# Fitting a nanobody to a Eubacteriales hydrolase

This site on a hydrolase from Eubacteriales mixes aromatic rings, a methionine and charged side chains across helices, strands and loops. The chemical problem is to cover the greasy surfaces without leaving polar groups buried and unpaired.

Target sequence, possibly one domain of the enzyme: MNRQENVKKFEELLSQVDREGMPQLLEYIRDKSDFYTAPASTRFHLSTEGGLLQHSLNVYECLQRKAQADTVWHDILTAAGKDALIICPLLHDLCKTHFYKIDFKNQKTYDPEKVKAAERWQVKKDNAGAFIWESVPCYTVDDRVPYGHGEKSVMMIEQFMRLTGPERFAIRWHMGFSEPKELHLQLTQAMSKYPLILALHEADQEASTLLEDEKDNRAWLTDEGRTQAGQSEGCDFQEAEAIGGEATAE

Starting nanobody: QLQLQESGPGLVKPSETLSLTCTVSGGSVSSQYVSWGWIRQPPGKGLEWIGDINNFGITNYNPSLENRVTISVDTSKNQFSLKLSSVTAADTAVYYCARLEINYRVGKVKLVRGQGTLVTVSS

Backbone model:
């Protein structure tokens, strides 16, 4: 991934949206969040540095293709508007920022002021001089599976700028049927009113399942995977979109 | 000058909830771009981060404690608090409140902490 090009593209796209508060949101993302360095997940897709940014751009591209296709989506997404097709995919996973833990590491410090201030029994000496051991806080990425939560993303965005009703609902519900079962009726009703929810959810699934998880989703397409999967010819799904099984779409 | 002062009971019974408050002076708990948090040091052991809360109200907890931890902010009193439920003797420690500044570009953390308060979990 070329993070520098991805950052440029991300900021250029969001800057096209003339909305009050967008410059402040971009400043926050750039300067006060780990969005450009955070992984998209710790296990399945884009689990490396800059994966969250890359995932967000992939979702944007999938949604743009859906809007340009000669299908029912063309008119629906045209009606949703250009700004929604930028904001929703690029910001839907803002909640995955700050997913870290703080640890403490011991290190030597030779700073004369710290050594002077220390208790006499704490001062040690080596070939480089007098030093103390100090516990220094450090930031590391939490290696649990990251949780994206649409409500958190909406809350974070709206600290800086207002979302429209369709935008808010699309981001809130972008995880689709990965929501708890007791919410599925509400989700279905929301999708009926705001088809953008379904479009964003589909684009998110397409990005994570088909573009970003090469190890898990493509093993059965190899000669080895094809032989193990079955004896039927035509296991080539070039035209089929396998929206993969367990959608822990986070 | 920023000052952080821990307050709360020094003795908590097993299975009960440890509750501490940090009073901030010389600064605001609503300050942008900082997190307010809790760390602890059990006897004879190193420092352990418990969790923190940022200016958006988003919490980030130590995974080993997250099922038992709640951190919250009271902006009207310029305070933030820790609740740690279902305590055992293993939760006996010196508890510090802290202000954290995280430089996300280089992954470095600046930490300013209070004096600490000993909390003993005992019958």
């Amino acid at each position: 991934m070329n993070r520098q090009e991805n950052v440029k593209k991300f900021e250029e796209l969001l800057s096209q949206v003339d909305r009050e508060g967008m410059p402040q949101l971009l400043e926050y993302i750039r300067d006060k969040s780990d969005f450009y360095t955070a992984p998209a997940s710790t296990r399945f897709h884009l689990s490396t540095e800059g994966g969250l940014l890359q995932h967000s751009l992939n979702v944007y591209e999938c949604l743009q293709r859906k809007a340009q296709a000669d299908t029912v989506w063309h008119d629906i997404l045209t009606a949703a508007g250009k700004d929604a097709l930028i904001i929703c995919p690029l910001l839907h996973d803002l909640c995955k920022t700050h997913f870290y833990k703080i640890d403490f590491k011991n290190q030597k410090t030779y700073d004369p002021e710290k050594v002077k201030a220390a208790e006499r029994w704490q001062v040690k000496k080596d070939n480089a001089g007098a030093f103390i051991w100090e516990s220094v806080p450090c930031y590391t990425v939490d290696d649990r599976v990251p949780y994206g939560h649409g409500e958190k993303s909406v809350m974070m965005i709206e600290q800086f700028m207002r979302l429209t009703g369709p935008e808010r609902f699309a981001i809130r519900w972008h995880m689709g049927f990965s929501e708890p079962k007791e919410l599925h009726l509400q989700l279905t009703q929301a999708m009926s009113k705001y088809p953008l929810i379904l479009a964003l959810h589909e684009a998110d699934q397409e990005a994570s399942t088909l573009l970003e998880d090469e190890k898990d989703n493509r093993a059965w397409l190899t000669d080895e995977g094809r032989t193990q999967a079955g004896q039927s010819e035509g296991c080539d799904f070039q035209e089929a979109e396998a929206i993969g099984g367990e959608a822990t779409a986070e | 000058q920023l000052q952080l002062q821990e307050s709360g009971p020094g003795l908590v019974k097993p299975s009960e909830t440890l509750s501490l408050t940090c009073t901030v002076s010389g600064g605001s708990v609503s300050s942008q771009y900082v997190s307010w948090g809790w760390i602890r040091q059990p006897p004879g052991k190193g420092l352990e981060w418990i969790g923190d809360i940022n200016n958006f109200g988003i919490t980030n907890y130590n995974p080993s404690l997250e099922n038992r931890v709640t951190i919250s902010v009271d902006t009207s009193k310029n305070q933030f608090s820790l609740k740690l439920s279902s305590v055992t003797a293993a939760d006996t420690a010196v508890y510090y409140c802290a202000r954290l500044e995280i430089n996300y570009r280089v992954g470095k953390v600046k930490l300013v902490r209070g004096q600490g308060t000993l909390v003993t979990v005992s019958s």

All structures and outcomes here come from computation rather than experiment. Numbering runs sequentially along each chain, without an antibody scheme, and residues belong to the binder unless marked as the target's. Each round alters the current lead, initially the starting nanobody, in its binding loops, CDR1 to CDR3.

## CDR3 and the target's strands

Problem 1. Does N54M+Y104L+V109A hurt binding?

Solution. Yes, it is predicted to hurt. In CDR3, Y104 lies against target K32, S33, D34, H98 and Y139 and hydrogen-bonds to that histidine, while V109 meets target I102, P137 and Y139. N54 in CDR2 has no steady partner. The variant cannot be placed reliably, but leucine and alanine plausibly cover too little surface.

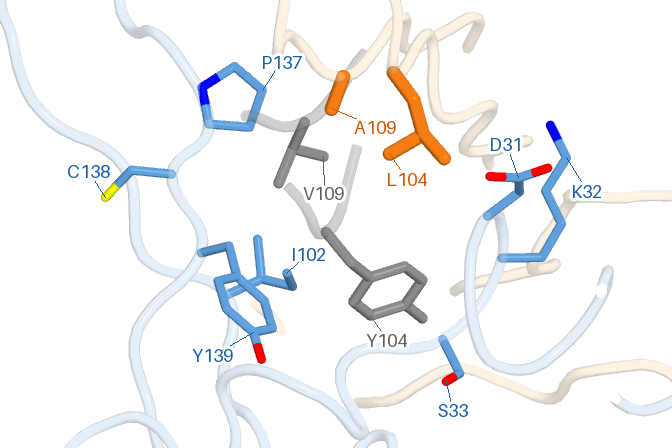
Y104L and V109A are overlaid on the earlier pose near target K32, P137 and Y139, with old side chains gray, new ones orange and target residues blue. These views use one predicted model apiece and draw its polar contacts as dashes; some don't hold up in repeat predictions, and the text doesn't count them.

Problem 2. After V109W, how well does the nanobody bind?

Solution. Less well than before, the prediction says. Valine fits against target I102, P137 and Y139, whereas the tryptophan variant finds no convincing pose. The large indole may be too bulky for this patch.

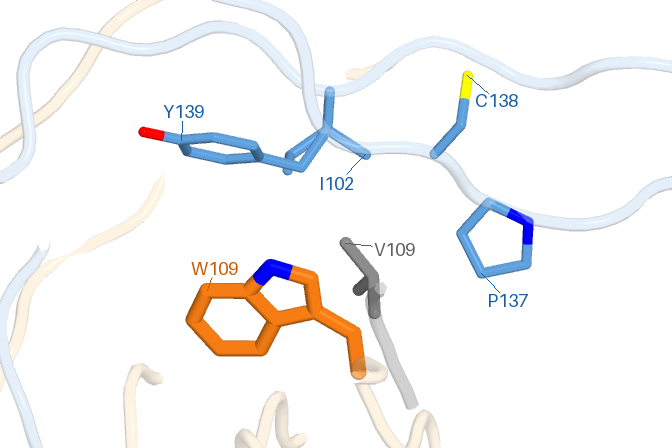
V109W is overlaid on the earlier pose beside target I102, P137 and Y139.

Problem 3. Is Y33N+I102R+Y104F predicted to be the better binder?

Solution. No, it is predicted worse. Y33 in CDR1 only grazes target K32, but binder I102 rests on target Y100 and Y139. Arginine brings charge to that hydrophobic contact, and phenylalanine removes the Y104 hydroxyl. Either could matter, though the new contacts are uncertain.

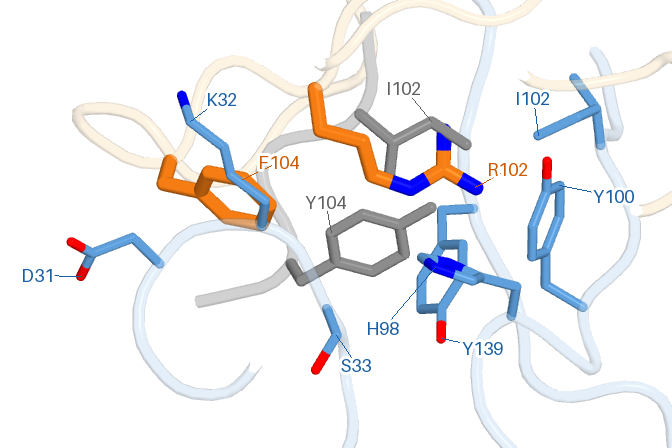
Y104F and I102R are overlaid on the earlier pose near target H98, Y100 and Y139.

## The loops around target Y100

Problem 4. If you tried Y33F+S35N+V106R, what would you anticipate for binding?

Solution. A predicted decline. In CDR1, Y33 and S35 brush target K32 and Y100 respectively, while V106 in CDR3 has no lasting contact. With no dependable pose for the variant, these light contacts leave the result unexplained.

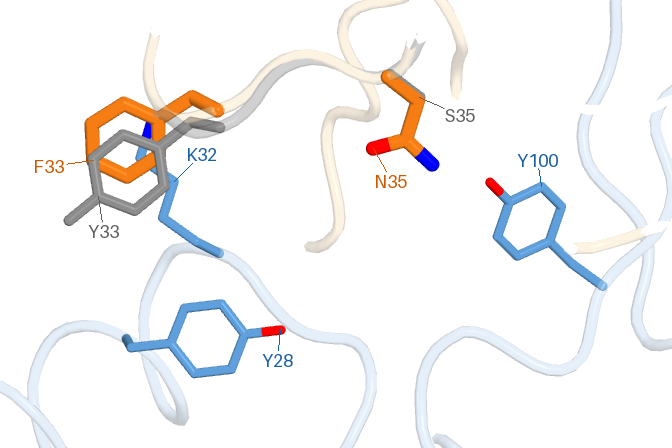
Y33F and S35N are overlaid on the earlier pose near target Y28, K32 and Y100.

Problem 5. True or false: D52Y+F56W+N60V binds about as well as the current lead.

Solution. False; it is computed to bind worse. In CDR2, D52 hydrogen-bonds to target Y100, N60 bonds to the backbone of target H98 and Y100, and F56 touches target Y28 and F160. The new arrangement is unresolved, but valine's side chain cannot hydrogen-bond, and the two larger residues may crowd the interface.

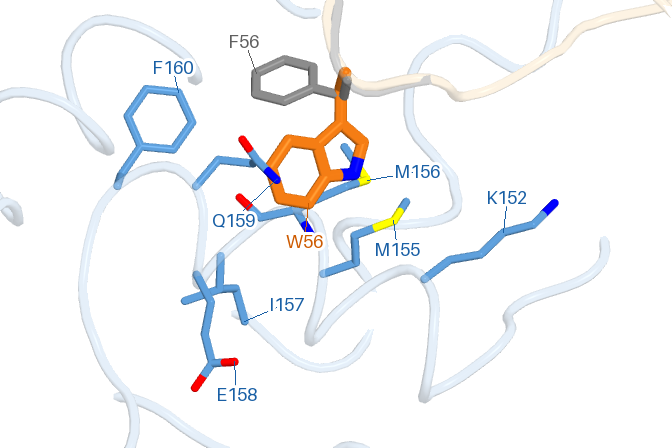
F56W is overlaid on the earlier pose beside target M156, Q159 and F160.

Problem 6. Does Y104H+R105N+V109F improve recognition of the target?

Solution. No, modelled recognition worsens. R105 sits near the like charge of target R30, so a neutral asparagine could ease repulsion. Any relief may be outweighed by shrinking the well-connected Y104 ring or enlarging V109 beside target P137. No trustworthy pose settles the matter.

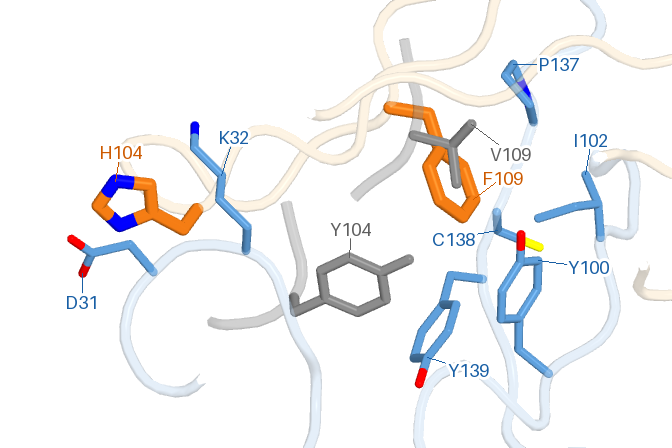
Y104H and V109F are overlaid on the earlier pose near target K32, P137 and Y139.

Problem 7. Does Y33R+D52N+I102F hurt binding?

Solution. Yes, predicted binding suffers, so the starting nanobody remains the current lead. Arginine puts positive charge near target K32, asparagine alters a hydrogen-bond partner of target Y100, and phenylalanine adds bulk against target Y100 and Y139. All are possible costs, with the variant's placement unclear.

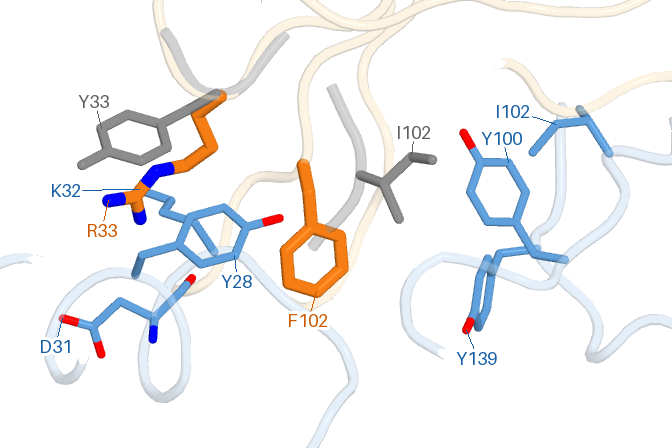
Y33R and I102F are overlaid on the earlier pose near target K32, Y100 and Y139.

## CDR2 and CDR3 at the target's H98 loop

Problem 8. After Q32S+N54Y+F56H, how well does the nanobody bind?

Solution. Better than before, by prediction, and this becomes the current lead. Where N54 has no steady contact, Y54 lies against target H98 and Y100 and hydrogen-bonds to the latter. H56 trades target Y28 and F160 for target M156. In CDR1, S32 lightly touches target Y28, Q159 and F160, where glutamine is unengaged. Tyrosine's reach is an appealing explanation, but the three replacements are not separated.

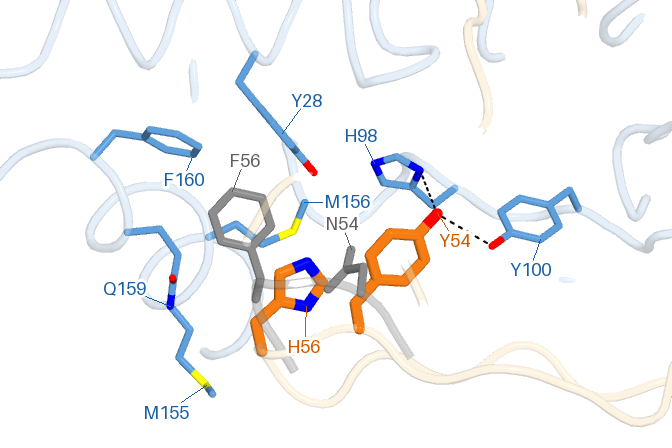
F56H and N54Y are shown with target H98, Y100 and M156.

Problem 9. Is Y54F+L100F+I102L predicted to be the better binder?

Solution. No, it is predicted worse. F54 lacks the hydroxyl that likely bonds to target Y100. In CDR3, F100 enlarges a residue resting on target I102, and L102 reshapes one against target Y100 and Y139. The variant has no secure pose, so the cause stays open.

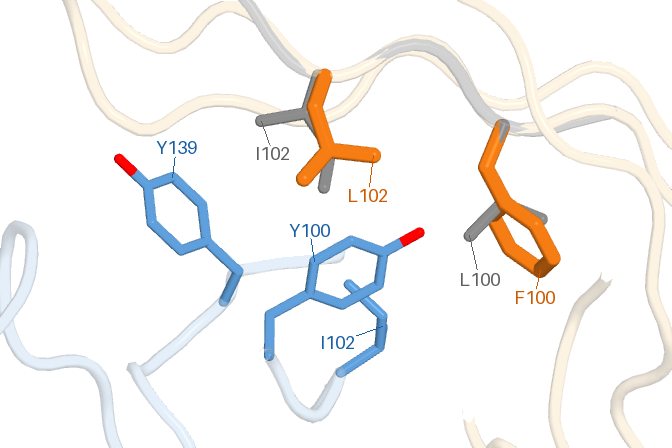
I102L and L100F are overlaid on the earlier pose near target Y100, I102 and Y139.

Problem 10. If you tried Y104F alone, what would you anticipate?

Solution. A large decline in predicted binding. Y104 spans target K32, S33, D34, H98 and Y139, and removing just its hydroxyl leaves no credible pose. The hydrogen bond to target H98 therefore seems important, beyond anything the ring supplies.

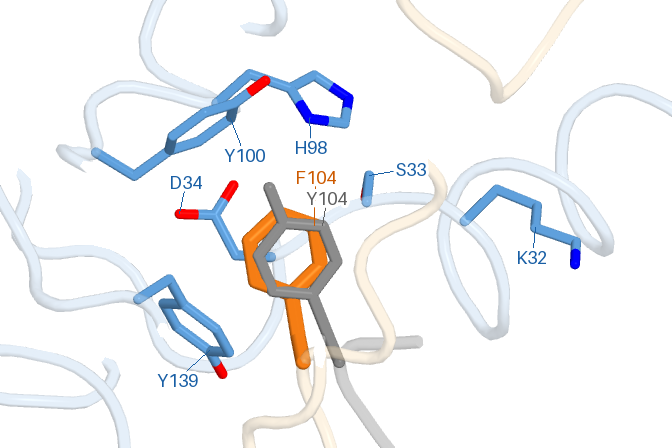
Y104F is overlaid on the earlier pose among target K32, D34, H98 and Y139.

Problem 11. True or false: H56F+E101Q+Y104R and the current lead bind about equally.

Solution. False; the variant is expected to bind worse. H56 contacts target M156, and E101 in CDR3 forms a salt bridge with target K32. Neutral glutamine cannot keep that bridge, and arginine replaces the Y104 ring with positive charge near the same lysine. Both are plausible penalties, although the new geometry is undetermined.

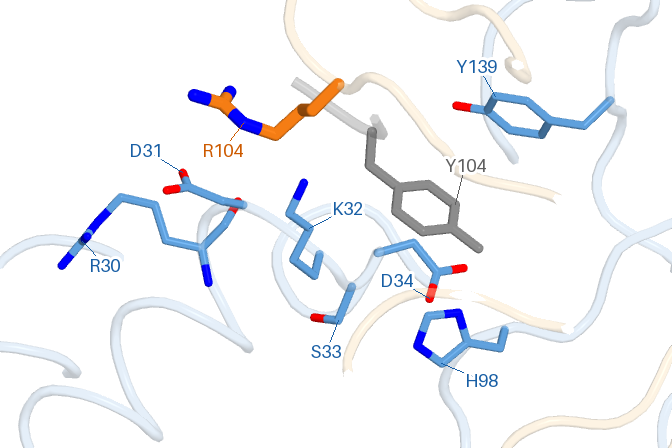
Y104R is overlaid on the earlier pose near target K32, D34 and H98.

## CDR1, CDR2 and the target's helices

Problem 12. Does S32G+N55L+H56F improve recognition?

Solution. Yes, modelled recognition improves, and all three replacements carry forward. In CDR2, N55 hydrogen-bonds to target Q159; L55 bonds to it through the backbone while covering target M156, Q159 and F160. F56 moves onto target Q159, and G32 just grazes target Y28. Nearby, I58 gains target M155, while Y54 loses its bond to target Y100. Broader hydrophobic cover of the helix may explain the net gain.

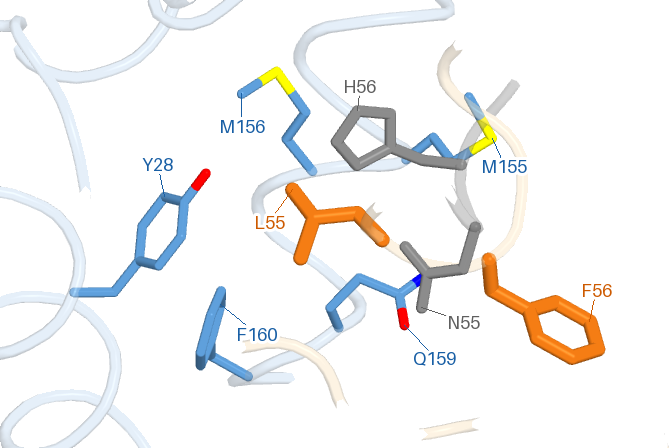
N55L and H56F are shown with target M156, Q159 and F160.

Problem 13. Does G32S hurt binding?

Solution. Yes, predicted binding falls sharply. G32 hardly touches target Y28, and the serine variant cannot be positioned with confidence, so contacts offer no explanation. Serine is part of the round 8 lead, which suggests that glycine's backbone freedom matters only in the newer setting of L55 and F56.

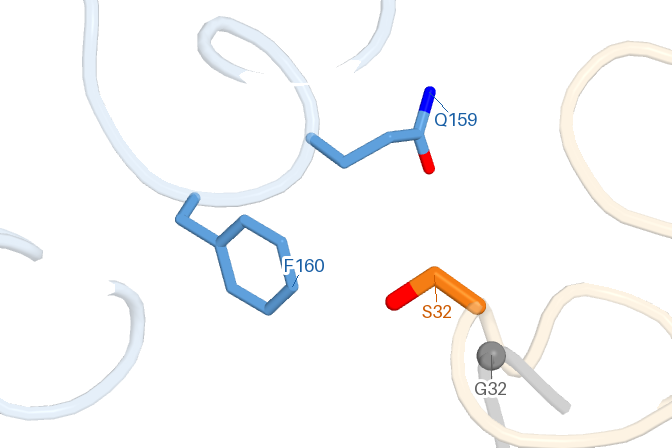
G32S is shown with target Q159 and F160.

## CDR3 and its neighboring loops

Problem 14. After K110E, how well does the nanobody bind?

Solution. Far less well, according to the prediction. K110 in CDR3 has no consistent target partner, and the glutamate variant yields no reliable pose. Reversing the charge might disturb the loop's shape or longer-range electrostatics, but direct contacts do not account for it.

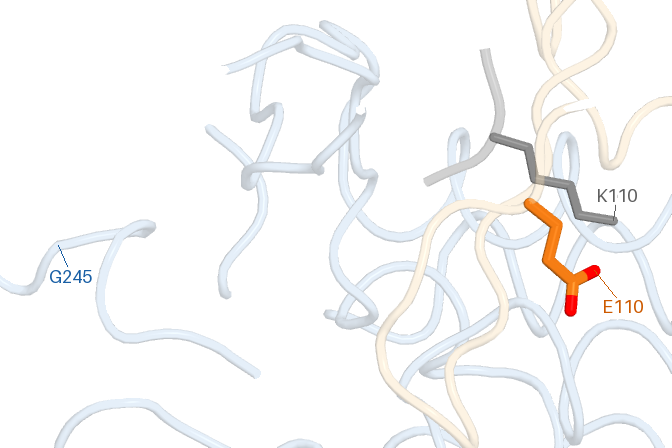
K110E is shown with target G245.

Problem 15. Is Y33F+Y54N+K108F predicted to be the better binder?

Solution. No, it is predicted far worse. Y33 now rests on target Y28 and K32, Y54 meets target H98, and K108 in CDR3 skims target Y139. The new contacts are unknown, but losing the Y54 ring or the Y33 hydroxyl could contribute.

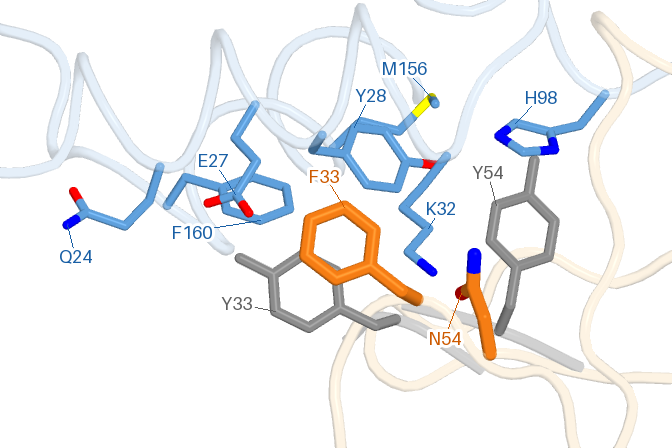
Y33F and Y54N are overlaid on the earlier pose near target Y28, K32 and H98.

Problem 16. If you tried L100I, what would you anticipate?

Solution. A predicted improvement, which is kept. L100 by now scarcely reaches target I102, whereas isoleucine packs against it. Y54 regains packing and a hydrogen bond with target Y100, and F56 gains target M156, though L55 loses its packing on target M156, Q159 and F160. Branching closer to the backbone may reseat CDR3 and shift the wider interface.

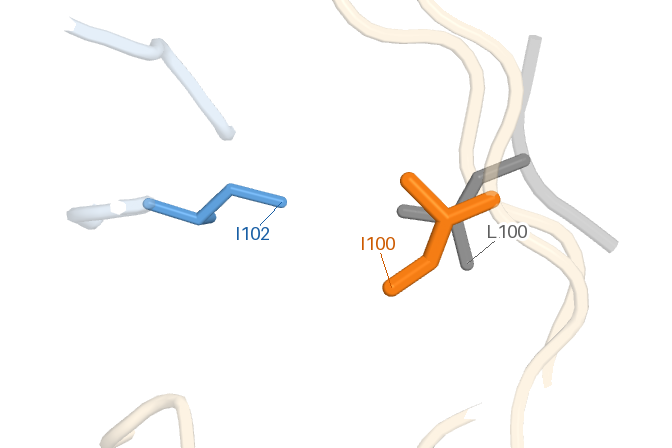
L100I is shown with target I102.

Problem 17. True or false: Y33M+I102Y+Y104Q binds about as well as the current lead.

Solution. False; it is computed to bind far worse. Methionine removes a ring lying on target Y28, K32 and F160, and tyrosine may crowd target Y100 and Y139. Glutamine can hydrogen-bond but lacks the flat surface of Y104. Without a clear pose, these remain inferences.

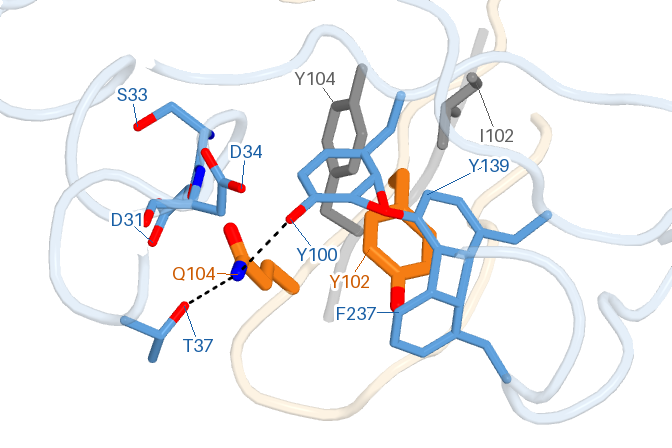
Y104Q and I102Y are shown with target D34, Y100 and Y139.

## The whole interface

The best design is the round 16 lead: QLQLQESGPGLVKPSETLSLTCTVSGGSVSSGYVSWGWIRQPPGKGLEWIGDIYLFGITNYNPSLENRVTISVDTSKNQFSLKLSSVTAADTAVYYCARIEINYRVGKVKLVRGQGTLVTVSS

It carries Q32G+N54Y+N55L+L100I, with F56 back to its starting identity. It is predicted to bind far better than the start, with moderate confidence in the modelled interface.

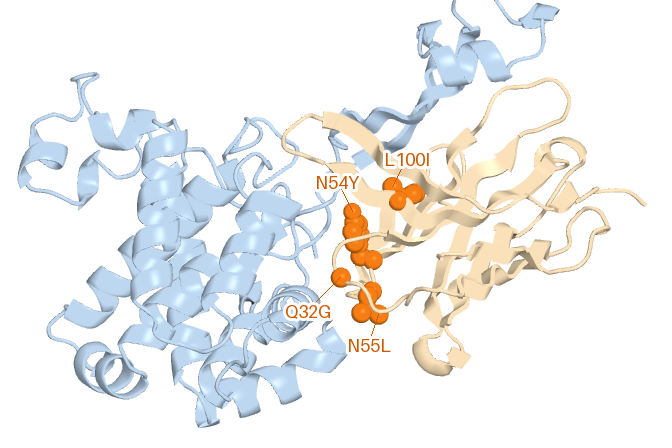
The final complex shows the target in pale blue, the binder in pale orange and side chains that differ from the start as orange spheres.

## What this target wants

The predictions favor hydrogen-bonding side chains around target H98 and Y100. Y104 has the clearest support, accompanied by S35, D52, Y54 and N60. Against the target's strands they favor compact, branched hydrophobic residues: I100, V109 and, on less direct evidence, binder I102.

On the helical side, the model places Y33, F56 and I58 against aromatic and methionine surfaces and pairs E101 with target K32. Other contacts go untested: I39, L47 and L111 cover target F104, W49 meets target K101 and I102, and E66 pairs with target R144.

The predictions argue against removing the Y104 hydroxyl, putting tryptophan at binder position 109, reversing the charge of K110, or replacing G32 with serine alongside L55 and F56. The last two show that a residue with little target contact is not necessarily free to change.